A nanobody against the FaeA-like protein of Enterobacteriaceae

An aspartate on a helix of the target, the FaeA-like protein, lies where the nanobody's CDR1 and CDR3 loops meet. Other charged residues share its helix, and beside them runs a patch of tyrosine, isoleucine and leucine. All structures and binding changes described here come from computation, and none is measured.

Target sequence: MHSRCDVYDKIIRFMEERNASVSPLKTREIADGCEMSVYLALYYLRELNRQHIVEPDRSGKGSAIYWHLVN

Starting nanobody: DVQLVESGGGLVQPGGSLRLSCAASGRTKYLRQLGWFRQAPGKEREFIGAINTVSGSTYYALSEYGRFTISRDNSKNTLYLQMNSLRPEDTAVYYCAAAYLAGSTEPEGYAYWGQGTLVTVSS

In silico complex, binder last:
């Protein structure tokens, strides 16, 4: 049930439902919404970033990373 | 959600040709790879080939040796598999599949699957 392709679908669906192309979401929000640790969420988000599906936004402080869906 | 619908399967004689289609609809925007697999009775699903949805580059399993060609319709979200010089060993259910990550050759890398279309190669 928990194949890696299912996890990518889950993250993208969650981000689409929250309109993340306009309103970026924190890694923590994605992790909580997708029922995984922040550590795992960050791992998968970096893979989606490699595919240009998501892009990170940073405040320059390094405490929170926000993610948006690429249009 | 994402729907993949294969068509074009049927009965064909050895040496014949057949073109399969796969219509993709729904949440397709972020899919980065579309691929073809087949499954013969009693065997595991076998990767045939795939196309990258951004670059249009195609990739094939080495075992096909150029008998099969993958293409896409530029104006529609439709994937094709052209199969030439068909043999009885090509008899299988053929599946279209879609992945978020490019480069996958294993079924586990594909998030969405069609129901399959049967190809029978027999005299």

Residues are numbered sequentially along each chain, without an antibody numbering scheme, which makes the aspartate Asp9. Each round edits the parent sequence, meaning the best design so far.

Round 1. The edit is Tyr100 to Arg, in the binder's CDR3. According to the prediction, the variant binds worse than the parent sequence. The tyrosine lies against target Tyr8, Asp9 and Ile12 and hydrogen-bonds to Asp9. Arginine could in principle pair with that acid, but the variant has no reliable pose, so loss of ring packing is only a likely explanation.

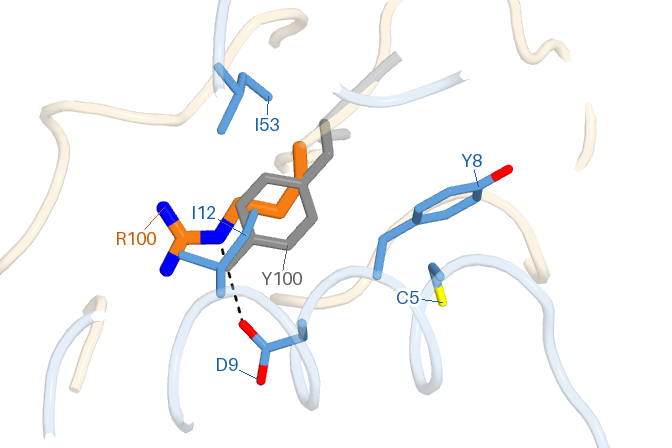
Tyr100 to Arg, with the old side chain in gray, the new one in orange, and target residues including Tyr8, Asp9 and Ile12 in blue. In every panel, a dashed line is a polar contact in that particular model; the text goes by what most predictions agree on, which may be fewer bonds.

Round 2. The Tyr30 to Gly variant, edited in CDR1, is predicted to be a weaker binder than the parent sequence. The tyrosine covers target Ile12, Ile53 and Leu69 and hydrogen-bonds to the Val70 backbone. The variant's placement is uncertain, but glycine has no side chain to cover this hydrophobic patch and may also loosen the loop.

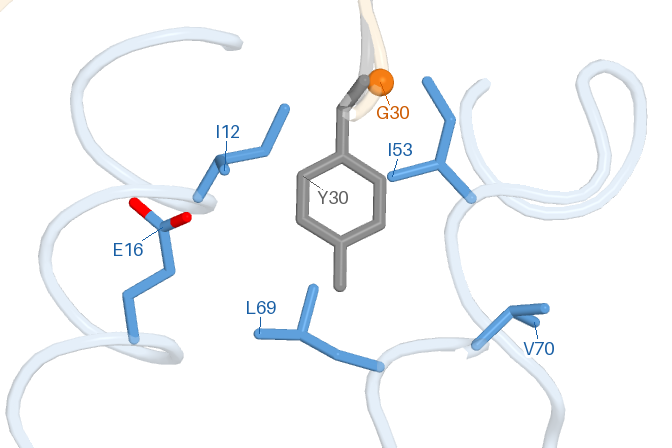
Tyr30 to Gly, overlaid on the parent's pose, near target Ile12, Ile53, Leu69 and Val70.

Round 3. With Arg27 to Thr, in CDR1, the nanobody is expected to bind more weakly than the parent sequence. The arginine forms salt bridges with target Asp9 and Glu16 while resting against the like-charged Arg13. Short, neutral threonine cannot form such bridges, which probably matters, although its own contacts cannot be assigned with confidence.

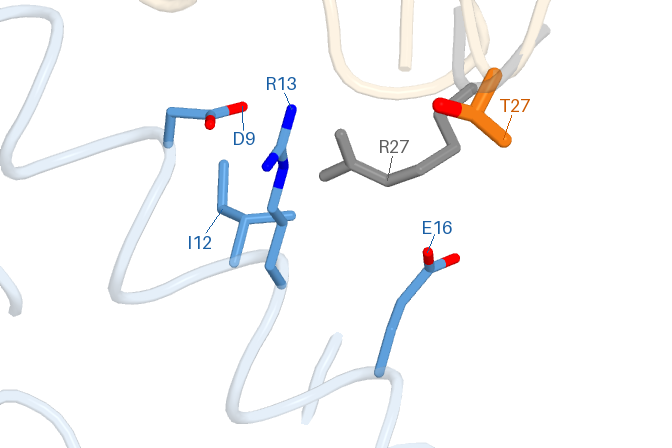
Arg27 to Thr beside target Asp9, Arg13 and Glu16.

Round 4. According to the prediction, the Ala102 to Asn variant binds about as well as the parent sequence. This CDR3 alanine only grazes target Gln51, whereas asparagine hydrogen-bonds to it. The new bond may merely repay the cost of taking the amides away from water. Alanine stays.

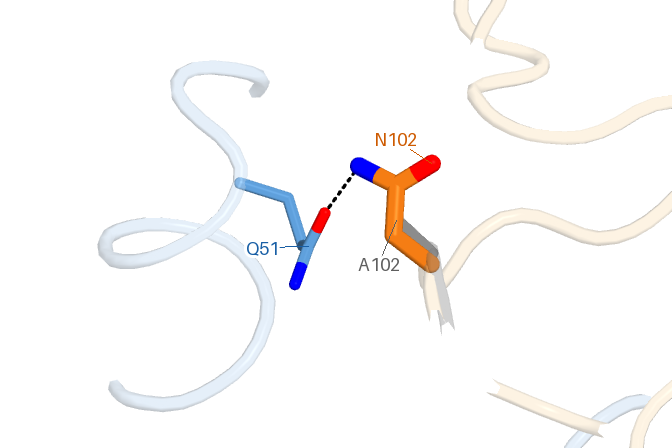
Ala102 to Asn beside target Gln51.

Round 5. The Tyr100 to Glu variant is computed to be a weaker binder than the parent sequence. It gives up the ring that meets target Tyr8 and Ile12, along with the hydrogen-bond donor for Asp9. Repulsion between the glutamate and Asp9 is plausible, though there is no trustworthy pose to show it.

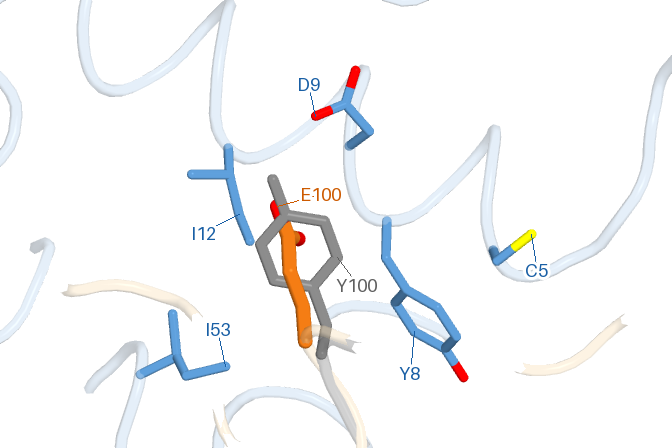
Tyr100 to Glu, overlaid on the parent's pose, near target Tyr8, Asp9 and Ile12.

Round 6. With Tyr112 to Gly, in CDR3, the nanobody is expected to bind about as strongly as the parent sequence. The tyrosine touches target Asp9 and hydrogen-bonds to it, while glycine makes no lasting contact. These interactions appear to add little, perhaps because binder Arg27 and Tyr100 already engage the same acid. The edit is not kept.

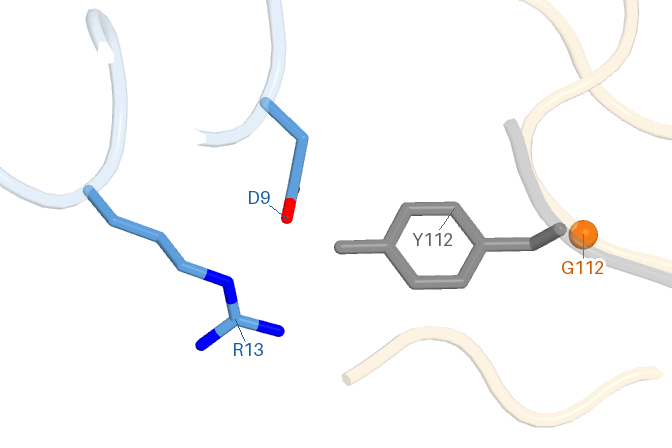
Tyr112 to Gly beside target Asp9 and Arg13.

Round 7. According to the prediction, the Ala111 to Lys variant binds better than the parent sequence. This CDR3 alanine scarcely reaches target Cys5. Lysine lies along Cys5 and Asp9 and forms a salt bridge with Asp6, so both its length and its charge seem to suit this acidic end of the helix. The edit is carried forward.

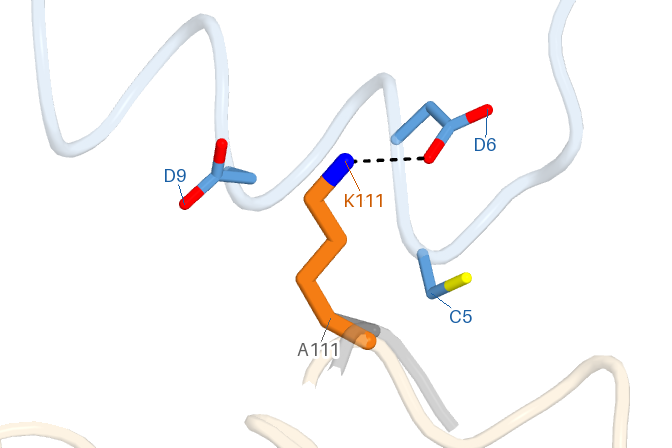
Ala111 to Lys beside target Cys5, Asp6 and Asp9.

Round 8. The Arg27 to Gly variant is predicted to be a weaker binder than the parent sequence. The salt bridges to target Asp9 and Glu16 disappear, and glycine holds no contact in their place. Any relief from repulsion by target Arg13 is apparently too small to compensate.

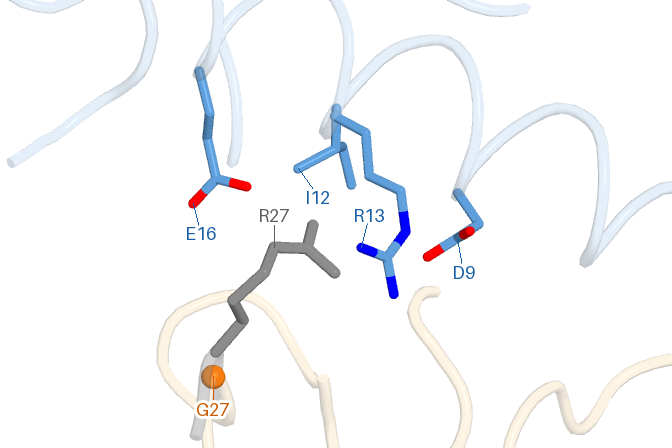
Arg27 to Gly beside target Asp9, Arg13 and Glu16.

Round 9. With Leu101 to Ile, in CDR3, the nanobody is expected to bind more strongly than the parent sequence. Leucine sits against target Tyr8 and Gln51, and isoleucine keeps these contacts while also reaching Glu47. Since the side chains are isomers, the gain probably comes from shape, with branching nearer the backbone giving a closer fit. The edit joins Lys111 in the parent sequence.

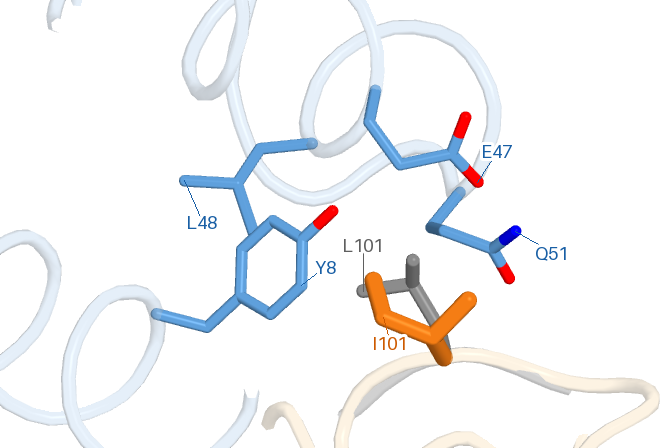
Leu101 to Ile beside target Tyr8, Glu47 and Gln51.

Round 10. According to the prediction, the Lys111 to Asn variant binds worse than the parent sequence. Asparagine still touches target Cys5 and adds a hydrogen bond to its backbone, but loses the Asp6 salt bridge and the packing against Asp9. Binder Tyr112 also loses a hydrogen bond that it makes to target Arg13 in the parent. A short, neutral amide seems a poor exchange for lysine's reach and charge.

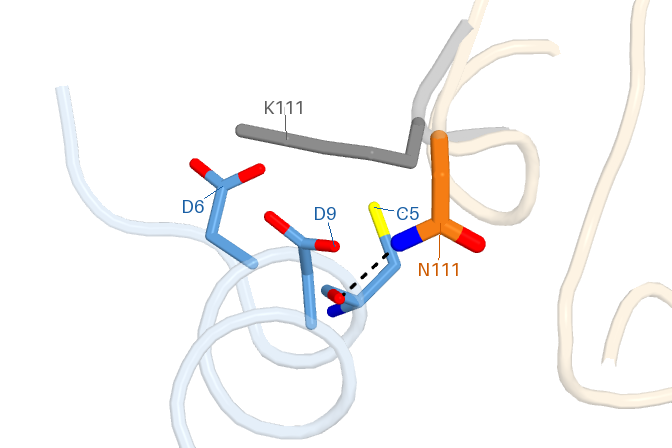
Lys111 to Asn beside target Cys5, Asp6 and Asp9.

Round 11. The Arg27 to Met variant is computed to be a far weaker binder than the parent sequence. Methionine has much of arginine's length, yet it cannot bridge target Asp9 and Glu16 and finds no stable contact. Binder Ile101 also loses touch with target Glu47. Length without the charged tip appears insufficient here.

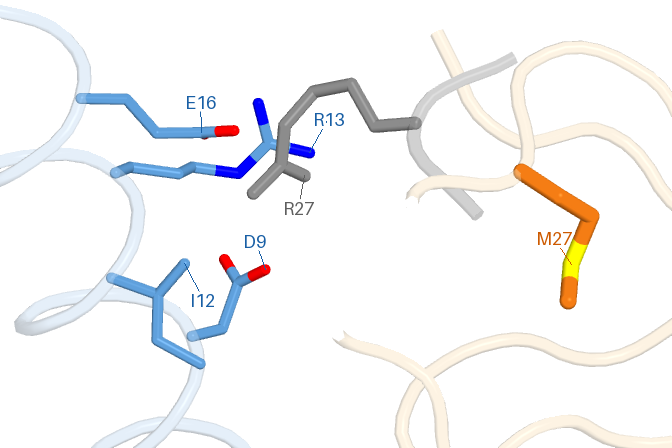
Arg27 to Met beside target Asp9, Arg13 and Glu16.

Round 12. With Tyr100 to Lys, the nanobody is expected to bind far more weakly than the parent sequence. The variant cannot be placed reliably, so its contacts are unknown. A flexible chain probably cannot replace a flat ring against target Tyr8, Asp9 and Ile12. Together with the arginine and glutamate variants, this suggests that neither charge substitutes for aromatic packing.

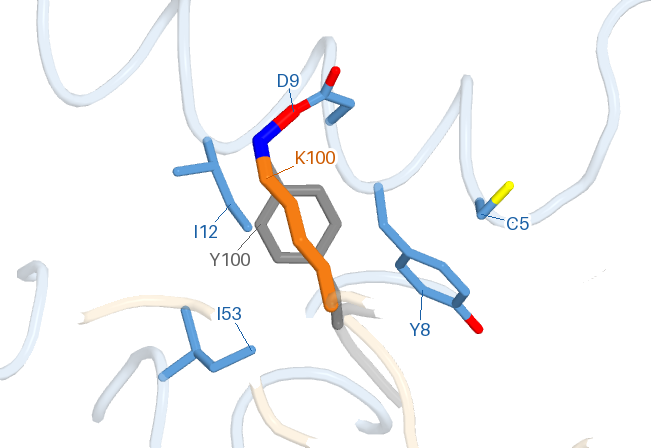
Tyr100 to Lys beside target Tyr8, Asp9 and Ile12.

Round 13. According to the prediction, the Tyr30 to Met variant binds far worse than the parent sequence. Methionine still covers target Ile12, Ile53 and Leu69, but lacks the tyrosine's hydrogen bond to the Val70 backbone and its contact, in this parent, with Glu16. A new salt bridge from binder Lys111 to target Asp9 does not make up the difference. The position seems to need more than hydrophobic contact.

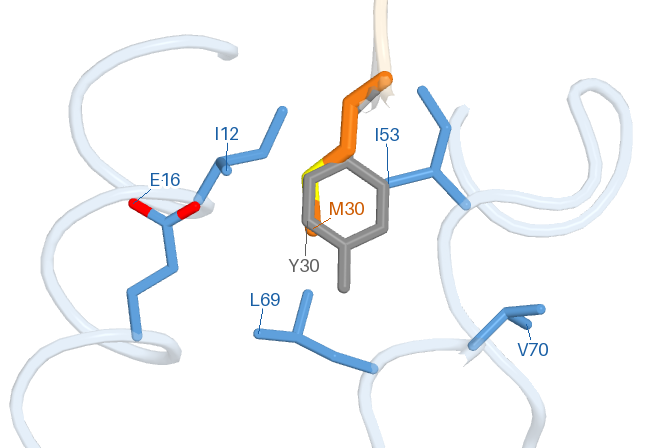
Tyr30 to Met beside target Ile12, Glu16, Ile53, Leu69 and Val70.

Round 14. The Lys29 to Ser variant, edited in CDR1, is predicted to be a weaker binder than the parent sequence. Lysine leans on target Asn71, whereas serine has no persistent contact. The neighbouring binder Tyr30 also loses its hydrogen bond to the target's Val70 backbone, so the lysine may help to position the loop.

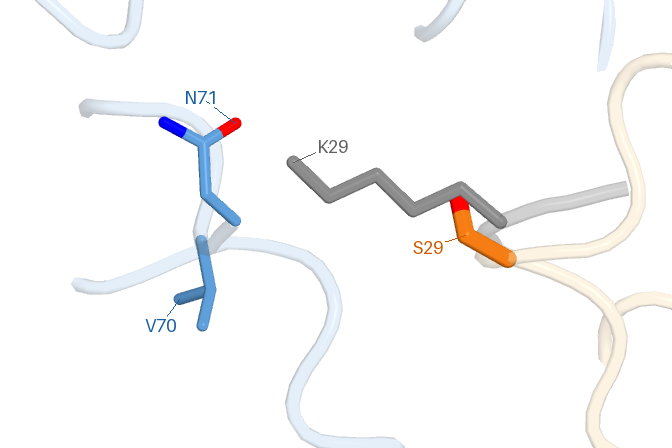
Lys29 to Ser beside target Val70 and Asn71.

Round 15. With Tyr100 to Trp, the nanobody is expected to bind more strongly than the parent sequence. Like tyrosine, tryptophan meets target Tyr8, Asp9 and Ile12 and hydrogen-bonds to Asp9, while binder Tyr30 loses contact with Ile12. The contacts alone do not explain the gain, though the larger indole may cover the same surface more fully. The edit is carried forward.

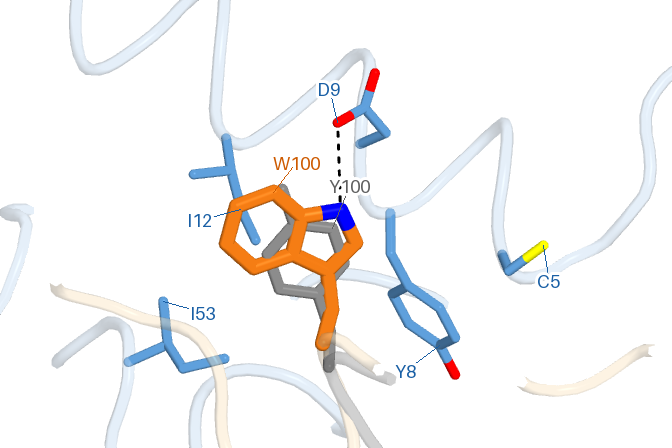
Tyr100 to Trp beside target Tyr8, Asp9 and Ile12.

Round 16. According to the prediction, the Arg27 to Asn variant binds far worse than the parent sequence. A hydrogen bond to target Glu16 replaces the salt bridges to Asp9 and Glu16, and Asp1 in the binder's framework loses its salt bridge to target Arg13. Polarity alone apparently cannot sustain this network of charges.

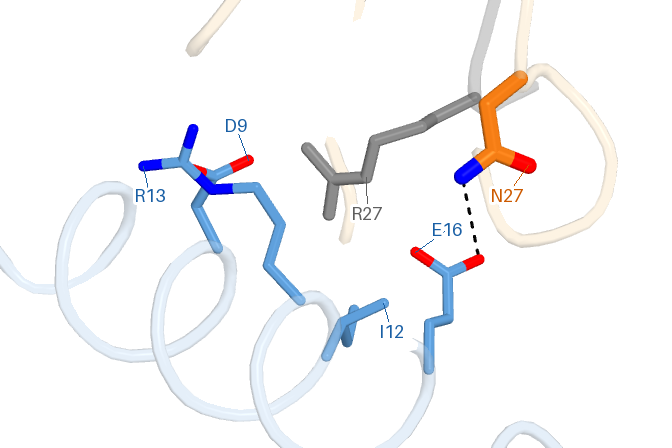
Arg27 to Asn beside target Asp9, Arg13 and Glu16.

The best design combines Ala111 to Lys, Leu101 to Ile and Tyr100 to Trp. It is predicted to bind far better than the starting nanobody, and its interface is modelled with confidence.

Final nanobody: DVQLVESGGGLVQPGGSLRLSCAASGRTKYLRQLGWFRQAPGKEREFIGAINTVSGSTYYALSEYGRFTISRDNSKNTLYLQMNSLRPEDTAVYYCAAAWIAGSTEPEGYKYWGQGTLVTVSS

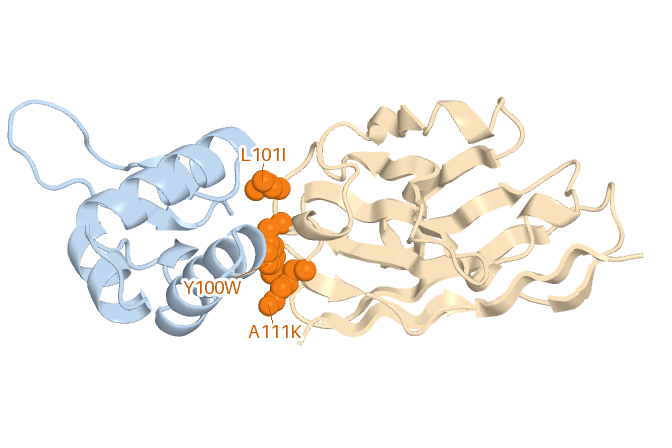
The final complex, with the target in pale blue, the binder in pale orange, and the edited side chains Trp100, Ile101 and Lys111 as orange spheres.

Against this target, the predictions favor long, positive side chains facing the acidic helix. Binder Arg27 spans target Asp9 and Glu16, and binder Lys111 reaches target Asp6. Every neutral residue examined at either position gives weaker predicted binding.

They also favor aromatic rings that can donate a hydrogen bond. At binder position 100, tryptophan does best of the residues tried, followed by tyrosine, against target Tyr8, Asp9 and Ile12. At binder position 30, tyrosine covers target Ile53 and Leu69 while bonding to the Val70 backbone. Beside the tryptophan, binder position 101 prefers isoleucine to leucine against target Tyr8, Glu47 and Gln51. Binder Arg32, which bonds to the target backbone at Gln51 and His52, and binder Asp1, which pairs with target Arg13, remain untested.

The predictions argue against a charged residue at binder position 100, loss of the ring at 30, and serine in place of Lys29, even though that lysine is not among the final design's main contacts. Adding a hydrogen bond at binder position 102 or removing one at 112 makes little computed difference, so such a bond is not in itself evidence of a better design.